Substitutions in a minibinder against an SCO family protein

The target is an SCO family protein from the Bacteroidota/Chlorobiota group.

Target sequence: MLRSHRFLPLVTWLFAGCQGISAPSLHGTLLEPPMDTPDFILQSVNGPVASTSFRGNLVVLTFGYTSCPDVCPATLARLARTLDLLGPQADEVQVLMITVDPERDTTERLARYTRAFDERFIGLSGTPGEIAAVAADFGVFYDRVEGSSANDYMVDHSATTFVLNREGDTWLLWPFDTSPDEMASDLRQLIRAS

Starting binder: QEDRKFQKIQEEINILYLQILKFVRKNKDNPEIVKKAVKVFQKIIRKQRYQIEKFFKKNKDSGHPARFFKKVFDFYEIKLLKVAQ

Computed backbone of the complex, before any changes:
């Protein structure tokens, strides 16, 4: 266990701007002001998807891959439960999964994978270069870890879940183990504030 | 609980990097300000790396969490070098 919070950022006050949401308890980490995040275009099973097509909605975005044994299916299961807890407010939220393993994750494979958790989810792929560019814009690390053969590999990746505001800017971050109740509570607050 | 603390640290590194990217994009027309800011962020990143590596060394942990954070810090330090260019 780390005993020190020396990790707490001195840099945070350097970037402090406008006053943000004065919520008593957000469970995620609020970026105040929201970070201007570049738009992207990636591929779904139904063709190209531009991030700008989700303007007006909150976007919940996760990076993962279909061969991930544990963290990715747990994340998607929690997100599916979160949308159930939101009820009608789920109509204001779009969940996206971007693969970090485009060589194995076809758009068809991603669609089958994500829809097994919730039919509203959209799985996105692209060329390796396109994925690397989008991941870099979100500061997402990933790296291939070789297994016993060329097609038997895992991908280490950042497990952070991103919440984009209605303008597509990064607004809130969740660690991978954020509960559905915590996520739903945060999303309700963000919906009301926007 | 140990996993939650490690994920919190990874999240804080991610937040810091995003803040660096935001600052650099906003100031891309002033390379001198960008260079100074990147140097400040590099010092912060290296201090964080030192504390985490010291923690793993003190606890004699060379397993997956230690290797994961080594790769995470390597990734962000390389990215910061490219941002300064």
């Amino acid at each position: 266990m780390l005993r020190s919070h020396r990790f707490l950022p001195l840099v945070t006050w350097l970037f402090a701007g406008c006053q943000g949401i004065s919520a008593p308890s957000l469970h995620g980490t609020l970026l105040e002001p929201p970070m201007d995040t570049p738009d992207f275009i990636l591929q779904s099973v139904n063709g190209p998807v531009a991030s700008t097509s989700f303007r007006g909605n909150l976007v919940v975005l996760t990076f993962g891959y279909t061969s991930c044994p544990d963290v990715c299916p747990a994340t998607l299961a929690r997100l599916a439960r979160t949308l159930d807890l939101l009820g009608p407010q789920a109509d204001e939220v779009q969940v996206l999964m971007i693969t970090v393993d485009p060589e194995r994750d076809t758009t068809e494979r991603l669609a089958r994978y994500t829809r097994a958790f919730d039919e509203r989810f959209i799985g996105l792929s692209g060329t390796p270069g396109e994925i690397a560019a989008v991941a870099a814009d979100f500061g997402v690390f990933y790296d291939r870890v070789e297994g016993s053969s060329a097609n038997d590999y895992m991908v280490d990746h950042s497990a952070t879940t991103f919440v984009l505001n209605r303008e597509g800017d990064t607004w809130l971050l969740w660690p991978f183990d954020t509960s559905p109740d915590e996520m739903a509570s945060d999303l309700r607050q963000l919906i009301r504030a926007s | 609980q140990e996993d939650r603390k490690f994920q919190k640290i990874q999240e804080e590194i991610n937040i810091l990097y995003l803040q660096i990217l935001k600052f650099v994009r906003k100031n891309k027309d002033n390379p001198e300000i960008v260079k100074k800011a990147v140097k400040v962020f590099q010092k912060i990143i290296r201090k964080q790396r030192y504390q985490i590596e010291k923690f793993f060394k003190k606890n004699k942990d060379s397993g997956h969490p230690a290797r994961f954070f080594k790769k995470v810090f390597d990734f962000y330090e390389i990215k910061l070098l490219k941002v300064a260019q």

Every structure and outcome described here comes from prediction, not from measurement.

1. The first variant is R4H+I15P+F41E+K79Y. Binder Arg4 forms a salt bridge with target Asp177, Ile15 lies against target Thr29 and Leu173, Phe41 meets target Phe15, and Lys79 grazes target Ala136. Predicted binding is reduced, and no reliable complex emerges. Proline lacks the backbone NH that a helix needs, so it may distort helix 1, although the other substitutions could also contribute.

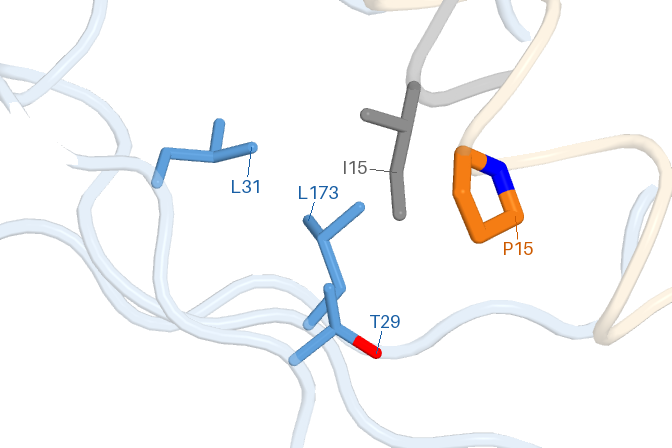
I15P on the baseline pose near target Thr29, Leu31 and Leu173, with the old side chain gray, the new one orange and target residues blue. Here and below, any dashes link polar atoms that lie close in one sampled model; only those that persist from model to model count as bonds in the text.

2. F55W enlarges a helix 2 aromatic residue that has no consistent contact with the target. Predicted binding is unchanged. Tryptophan finds no lasting partner either, which probably explains the indifference.

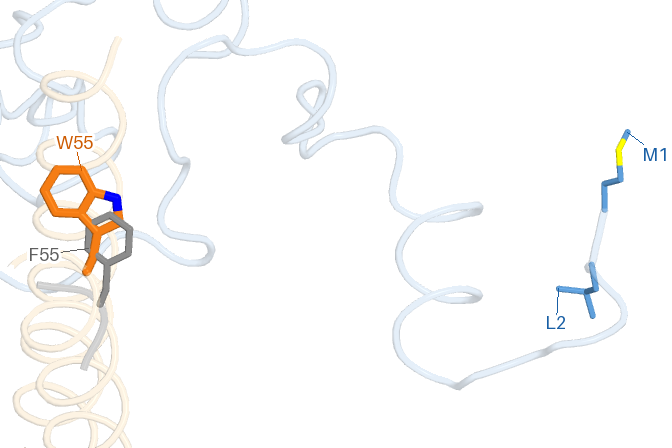
F55W near target Met1 and Leu2.

3. L16Y replaces a helix 1 leucine resting on target Val11. The predicted effect is neutral. Tyrosine does not keep that contact, and binder Gln7, Phe23 and Arg25 lose theirs with target Phe176, Phe15 and Pro38, respectively. These contacts appear to count for little.

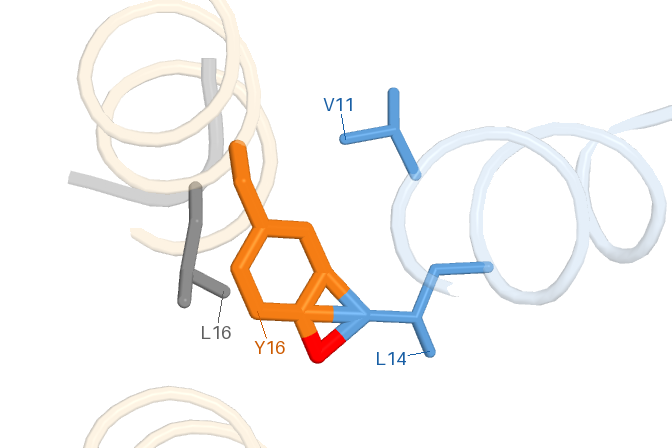
L16Y near target Val11 and Leu14.

4. Q10I+L21K alters two helix 1 residues: Gln10, which hydrogen-bonds to target Ser158, and Leu21, which touches target Met35. The calculation disfavors the pair and leaves its placement uncertain. Isoleucine cannot make a side-chain hydrogen bond, and lysine brings charge to a nonpolar contact, so either could be responsible.

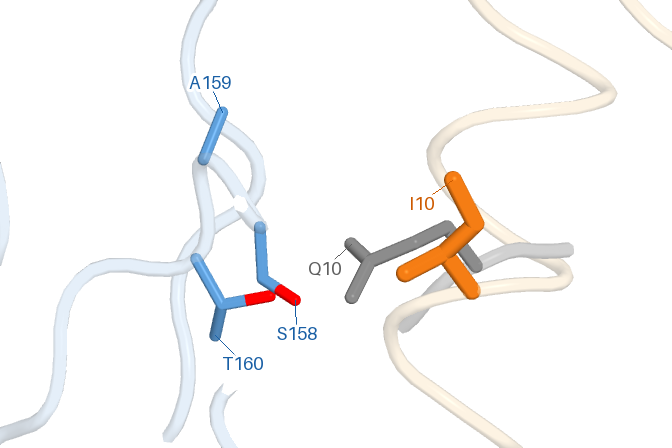
Q10I on the baseline pose beside target Ser158, Ala159 and Thr160.

5. Next comes Q7L+I9M+L18T+F75L. Binder Gln7 contacts target Phe176, Ile9 contacts target Leu2 and Phe7, Leu18 contacts target Met35 and Phe138, and Phe75 contacts target Val140 and Phe141. The predicted effect is negative, with no dependable pose. Smaller side chains at 18 and 75 may weaken hydrophobic packing from both helix 1 and helix 3, but their roles are not separated.

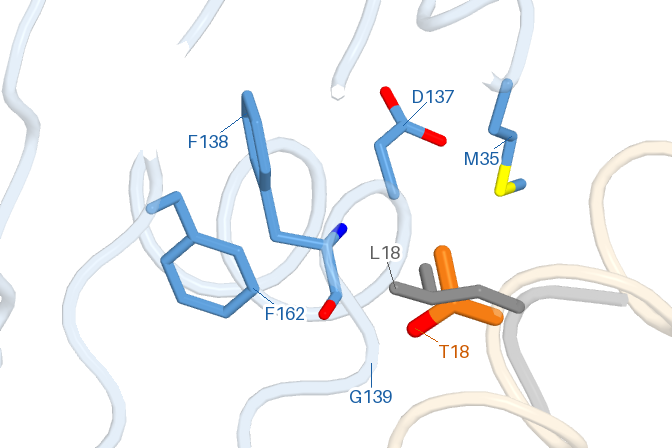
L18T on the baseline pose near target Met35, Phe138 and Phe162.

6. I45V removes one methylene group from a helix 2 residue with no regular target contact. Predicted binding is improved, and this variant becomes the baseline. Valine also stays off the target. Elsewhere, binder Phe75 gains target Ala136, while Gln7 leaves target Phe176, Ile9 leaves target Phe7, and Gln10 loses its hydrogen bond to target Ser158. A shift in helix packing is possible, but the contacts do not clearly explain the gain.

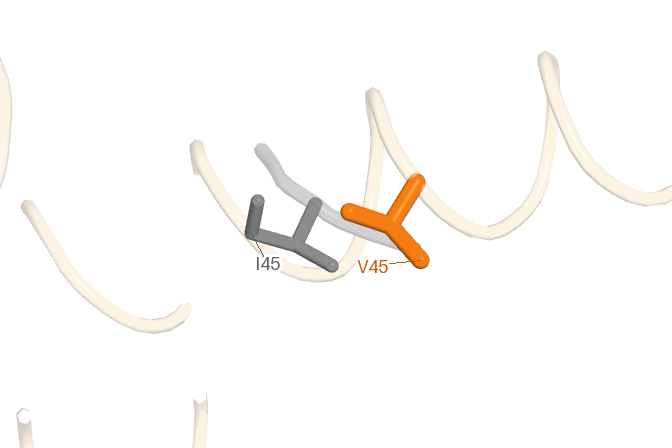
I45V, with no target residue close enough to draw.

7. In K8A+Q19R, the original binder residues are Lys8, salt-bridged to target Asp177, and Gln19, which lies against target Thr29. The calculation shows no preference, so the baseline stays. Alanine gives up the salt bridge, and arginine reaches target Met35. Either both changes matter little or they offset each other.

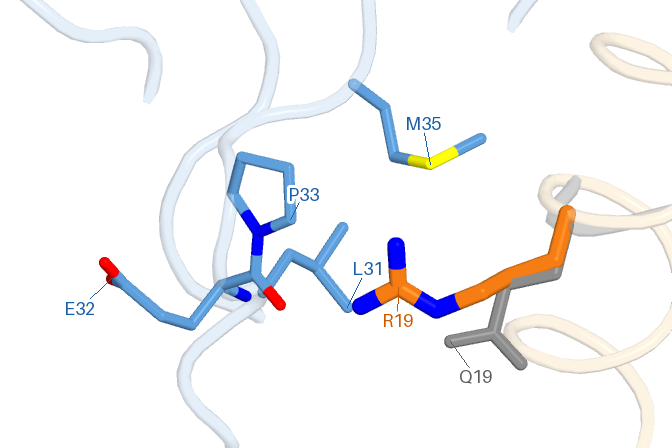
Q19R near target Leu31, Glu32, Pro33 and Met35, with the old binder laid onto the new pose.

8. K5S+F75L changes binder Lys5, which has no stable target contact, and Phe75, which sits against target Ala136 and Phe141. Predicted binding is reduced, and the binder cannot be placed reliably. This is the second unfavorable variant containing F75L, suggesting that the aromatic ring matters. Serine, a poor helix former, may share the blame.

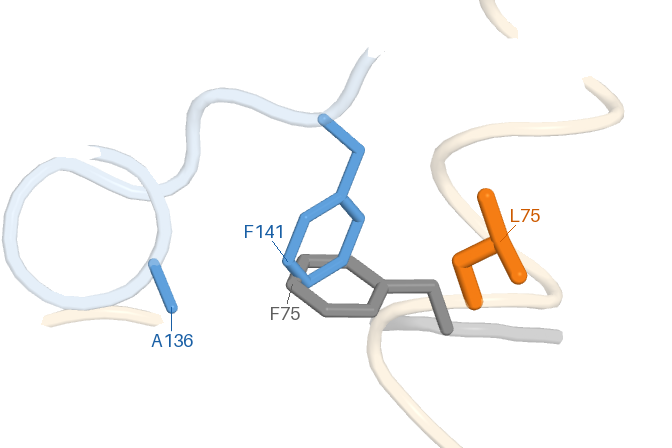
F75L beside target Ala136 and Phe141.

9. E12I+I20P replaces two helix 1 residues, neither in steady contact with the target. The predicted effect is strongly negative, and no convincing complex forms. Proline in the middle of the helix is the likelier cause: a residue need not touch the target to disturb the backbone that supports its neighbors.

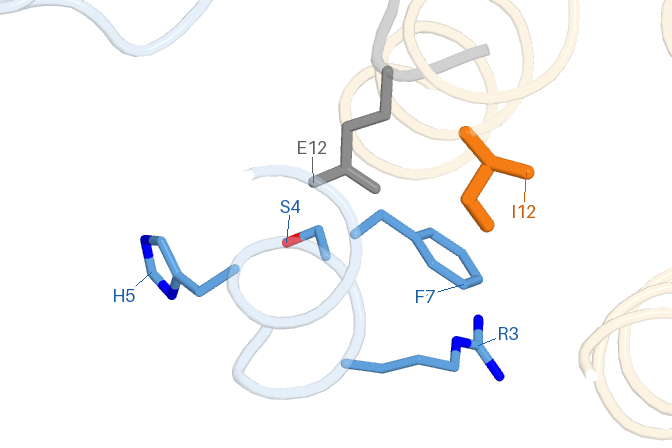
E12I on the baseline pose near target Arg3, Ser4, His5 and Phe7.

10. Q7K+E53R adds positive charge at two binder positions. Gln7 only brushes target Val71, His157 and Ala159, and Glu53 on helix 2 has no consistent partner. The calculation favors this variant, making it the baseline. Lys7 lies against target Val71 and hydrogen-bonds to the backbone of target His157, while binder Asn14 gains hydrogen bonds to the backbone of target Phe138 and Gly139. The longer lysine may help seat helix 1, although Arg53, still off the target, could act indirectly.

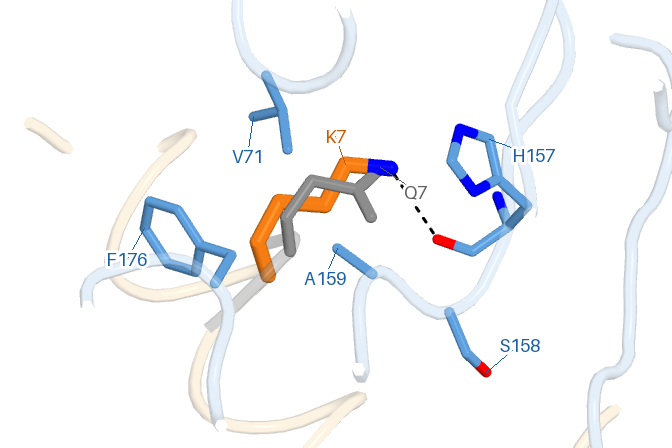
Q7K near target Val71, His157, Ala159 and Phe176.

11. K8W+Q10G+Q19N+F68R changes four contacting residues. Binder Lys8 pairs with target Asp177, Gln10 hydrogen-bonds to the backbone of target His157, Gln19 touches target Val11, and Phe68 covers target Phe141, Asp143 and Asp156. Predicted binding is greatly reduced, with no trustworthy pose. Arginine might seem suited to the two aspartates, but it sacrifices a ring against target Phe141. Glycine may also loosen helix 1, so the cause remains open.

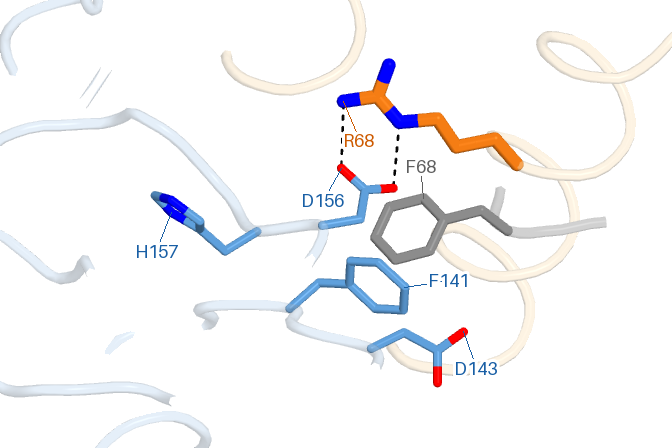
F68R near target Phe141, Asp143, Asp156 and His157.

12. N14V replaces a helix 1 asparagine that hydrogen-bonds to target Thr160 and to the backbone of target Phe138 and Gly139. This substitution is disfavored by the calculation. Valine instead meets target Phe162 and Leu173, and the binder shifts. Binder Glu11 and Ile15 gain contacts, while Lys7 leaves target Val71, Lys8 loses its salt bridge and Gln10 its hydrogen bond. The added nonpolar packing apparently cannot make up for what is lost, suggesting that position 14 suits a hydrogen-bonding side chain.

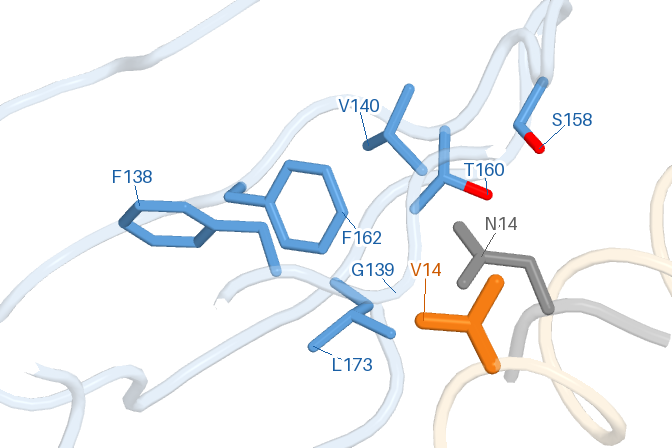
N14V among target Phe138, Gly139, Thr160, Phe162 and Leu173.

13. Q10D+K22P concerns binder Gln10, bonded to the backbone of target His157, and Lys22, which touches target Pro33 and Met35 and hydrogen-bonds to the backbone of target Glu32 and Pro33. The predicted effect is large and negative, and the pose is unresolved. Proline removes the lysine's reach and may again disrupt helix 1. Aspartate could also be repelled by nearby target Asp156.

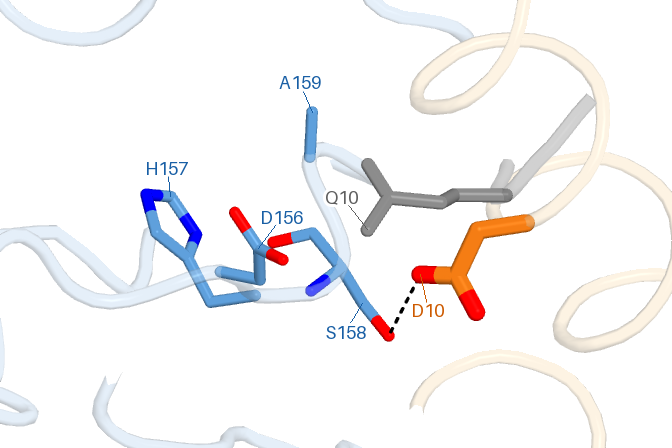
Q10D near target Asp156, His157, Ser158 and Ala159.

14. In E11R+F68W, binder Glu11 starts against target Ala159, Thr160, Pro175 and Phe176, hydrogen-bonding to the backbone of the last. Phe68 starts against target Phe141, Asp143 and Asp156. The calculation strongly disfavors the variant and finds no secure placement. Arginine reverses the charge at a close contact, and tryptophan may be too bulky for the site. Both replacements of Phe68 come with other substitutions, so its importance is only suggested.

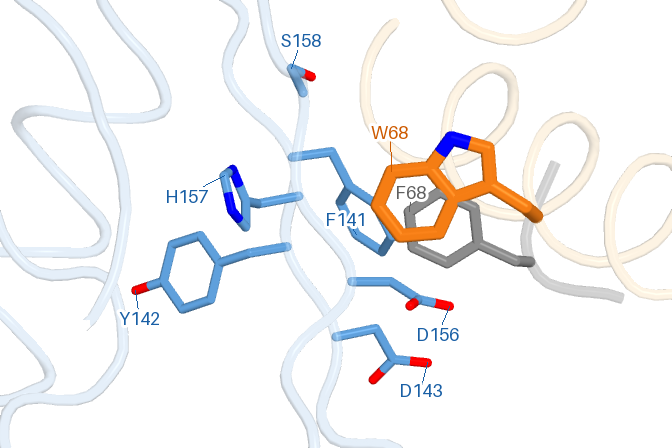
F68W near target Phe141, Asp143, Asp156 and His157.

15. K35E reverses the charge of a helix 2 residue with no lasting target contact. Predicted binding is unchanged. Glutamate likewise stays clear of the target, so charge here seems to matter little.

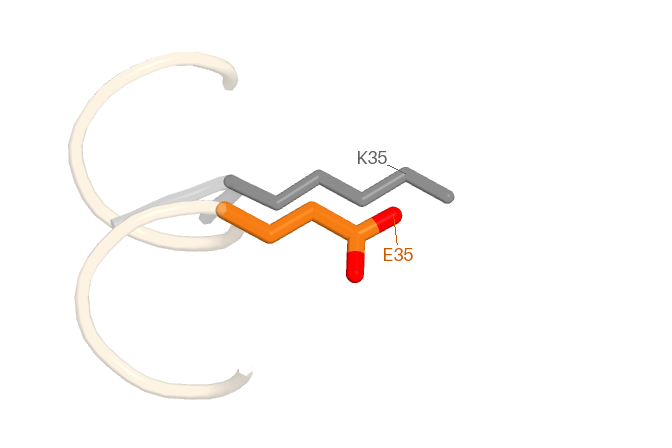
K35E, with no target residue within drawing range.

16. E11M+Q19R+K54E+K57R alters two residues on helix 1 and two on helix 2. Binder Glu11 holds its contacts around target Pro175 and Phe176, Gln19 touches target Val11, and Lys54 and Lys57 have no regular partners. The predicted effect is positive, and all four substitutions enter the baseline. Met11 nestles against target Leu173, Trp174 and Pro175, while Arg19 meets target Met35 and hydrogen-bonds to the backbone of target Glu32 and Pro33. The pose shifts: binder Ile15 gains target Leu31, and Tyr17 bonds to the backbone of target Ala136. The Lys7 contact with target Val71, the Lys8 salt bridge and the Gln10 hydrogen bond are lost. Methionine plausibly suits this nonpolar patch better than glutamate does, but no variant isolates it.

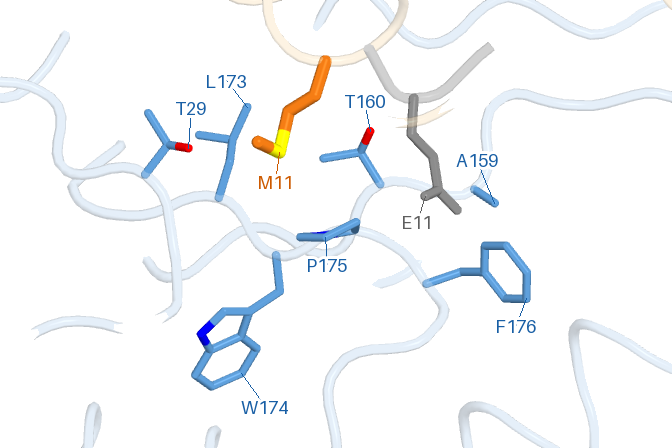
E11M near target Leu173, Trp174, Pro175 and Phe176.

17. The variant L18K+V72L+F75Y+Y76D changes binder Leu18, against target Met35 and Phe138, and three helix 3 residues. Val72 touches target Phe141, Phe75 touches target Ala136 and Phe141, and Tyr76 lies on target Gly139 and hydrogen-bonds to its backbone. Predicted binding falls sharply, leaving no credible pose. Burying charge at 18 or 76 is probably costly, and aspartate cannot replace tyrosine's ring or its donor hydroxyl. The two milder substitutions cannot be judged separately.

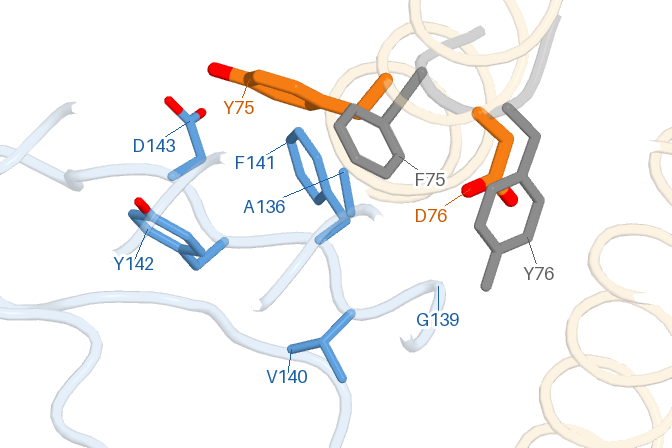
F75Y+Y76D on the baseline pose near target Ala136, Gly139, Val140 and Phe141.

18. N14H+F56N replaces binder Asn14, which in this baseline only rests against target Gly139, and Phe56, a helix 2 residue without steady target contact. Predicted binding is greatly improved, and both substitutions are kept. His14 hydrogen-bonds to the backbone of target Phe138 and Gly139 and fits against target Gly139, Thr160 and Phe162. Binder Met11 gains target Thr29, Phe75 gains target Val140, and Arg67 forms a salt bridge with target Asp156, while Lys7 leaves target Phe176. Histidine plausibly succeeds by combining hydrogen bonding with packing, where valine offers only packing. Asn56 stays off the target, but an indirect contribution is not excluded.

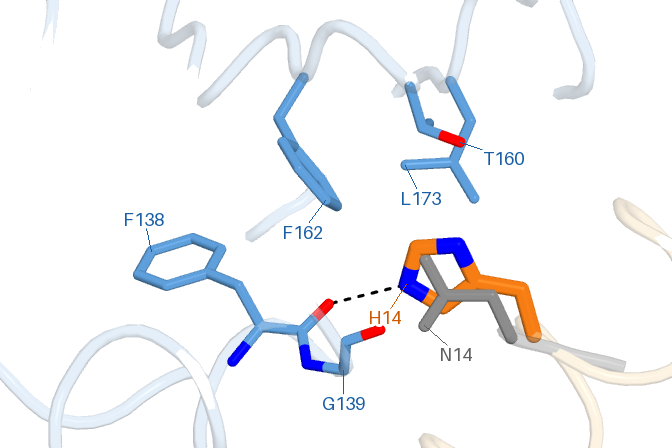
N14H among target Phe138, Gly139, Thr160, Phe162 and Leu173.

The best design is variant 18, which carries Q7K+E11M+N14H+Q19R+I45V+E53R+K54E+F56N+K57R. Its predicted binding is far better than that of the starting binder, and its interface is modelled with confidence.

Final binder: QEDRKFKKIQMEIHILYLRILKFVRKNKDNPEIVKKAVKVFQKIVRKQRYQIREFNRKNKDSGHPARFFKKVFDFYEIKLLKVAQ

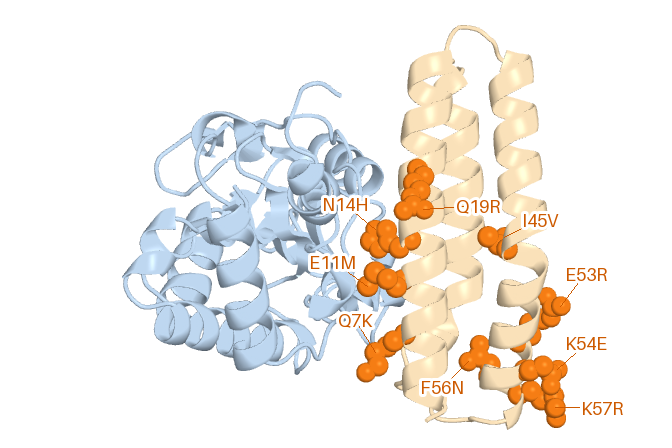
The whole final complex, with the target pale blue, the binder pale orange and side chains that differ from the start as orange spheres.

The predictions favor a binder that engages the target from Ala136 to Phe141 using helices 1 and 3. Binder position 14 does best with histidine, which can both bond to the backbone of target Phe138 and Gly139 and pack against target Phe162. Binder Tyr17 and Tyr76 add hydrogen bonds to the backbone of target Ala136 and Gly139. On helix 1, the favored design sets nonpolar Met11, Ile15 and Leu18 against target Thr29, Leu31, Met35, Phe138, Leu173 and Pro175. On helix 3, hydrophobic Phe68, Val72 and Phe75 surround target Phe141. Around this core, binder Lys7, Arg25, Arg67 and Lys71 pair with target Asp177, Asp137, Asp156 and Asp143, respectively, though no variant tests these salt bridges individually.

The calculation disfavors valine at binder position 14. It also disfavors variants that put proline in helix 1, introduce charge at 18 or 76, or replace Phe68 or Phe75, although that evidence comes from combined substitutions. Helix 2 makes no contact in the final model and tolerates several substitutions, yet it may still influence predicted binding indirectly.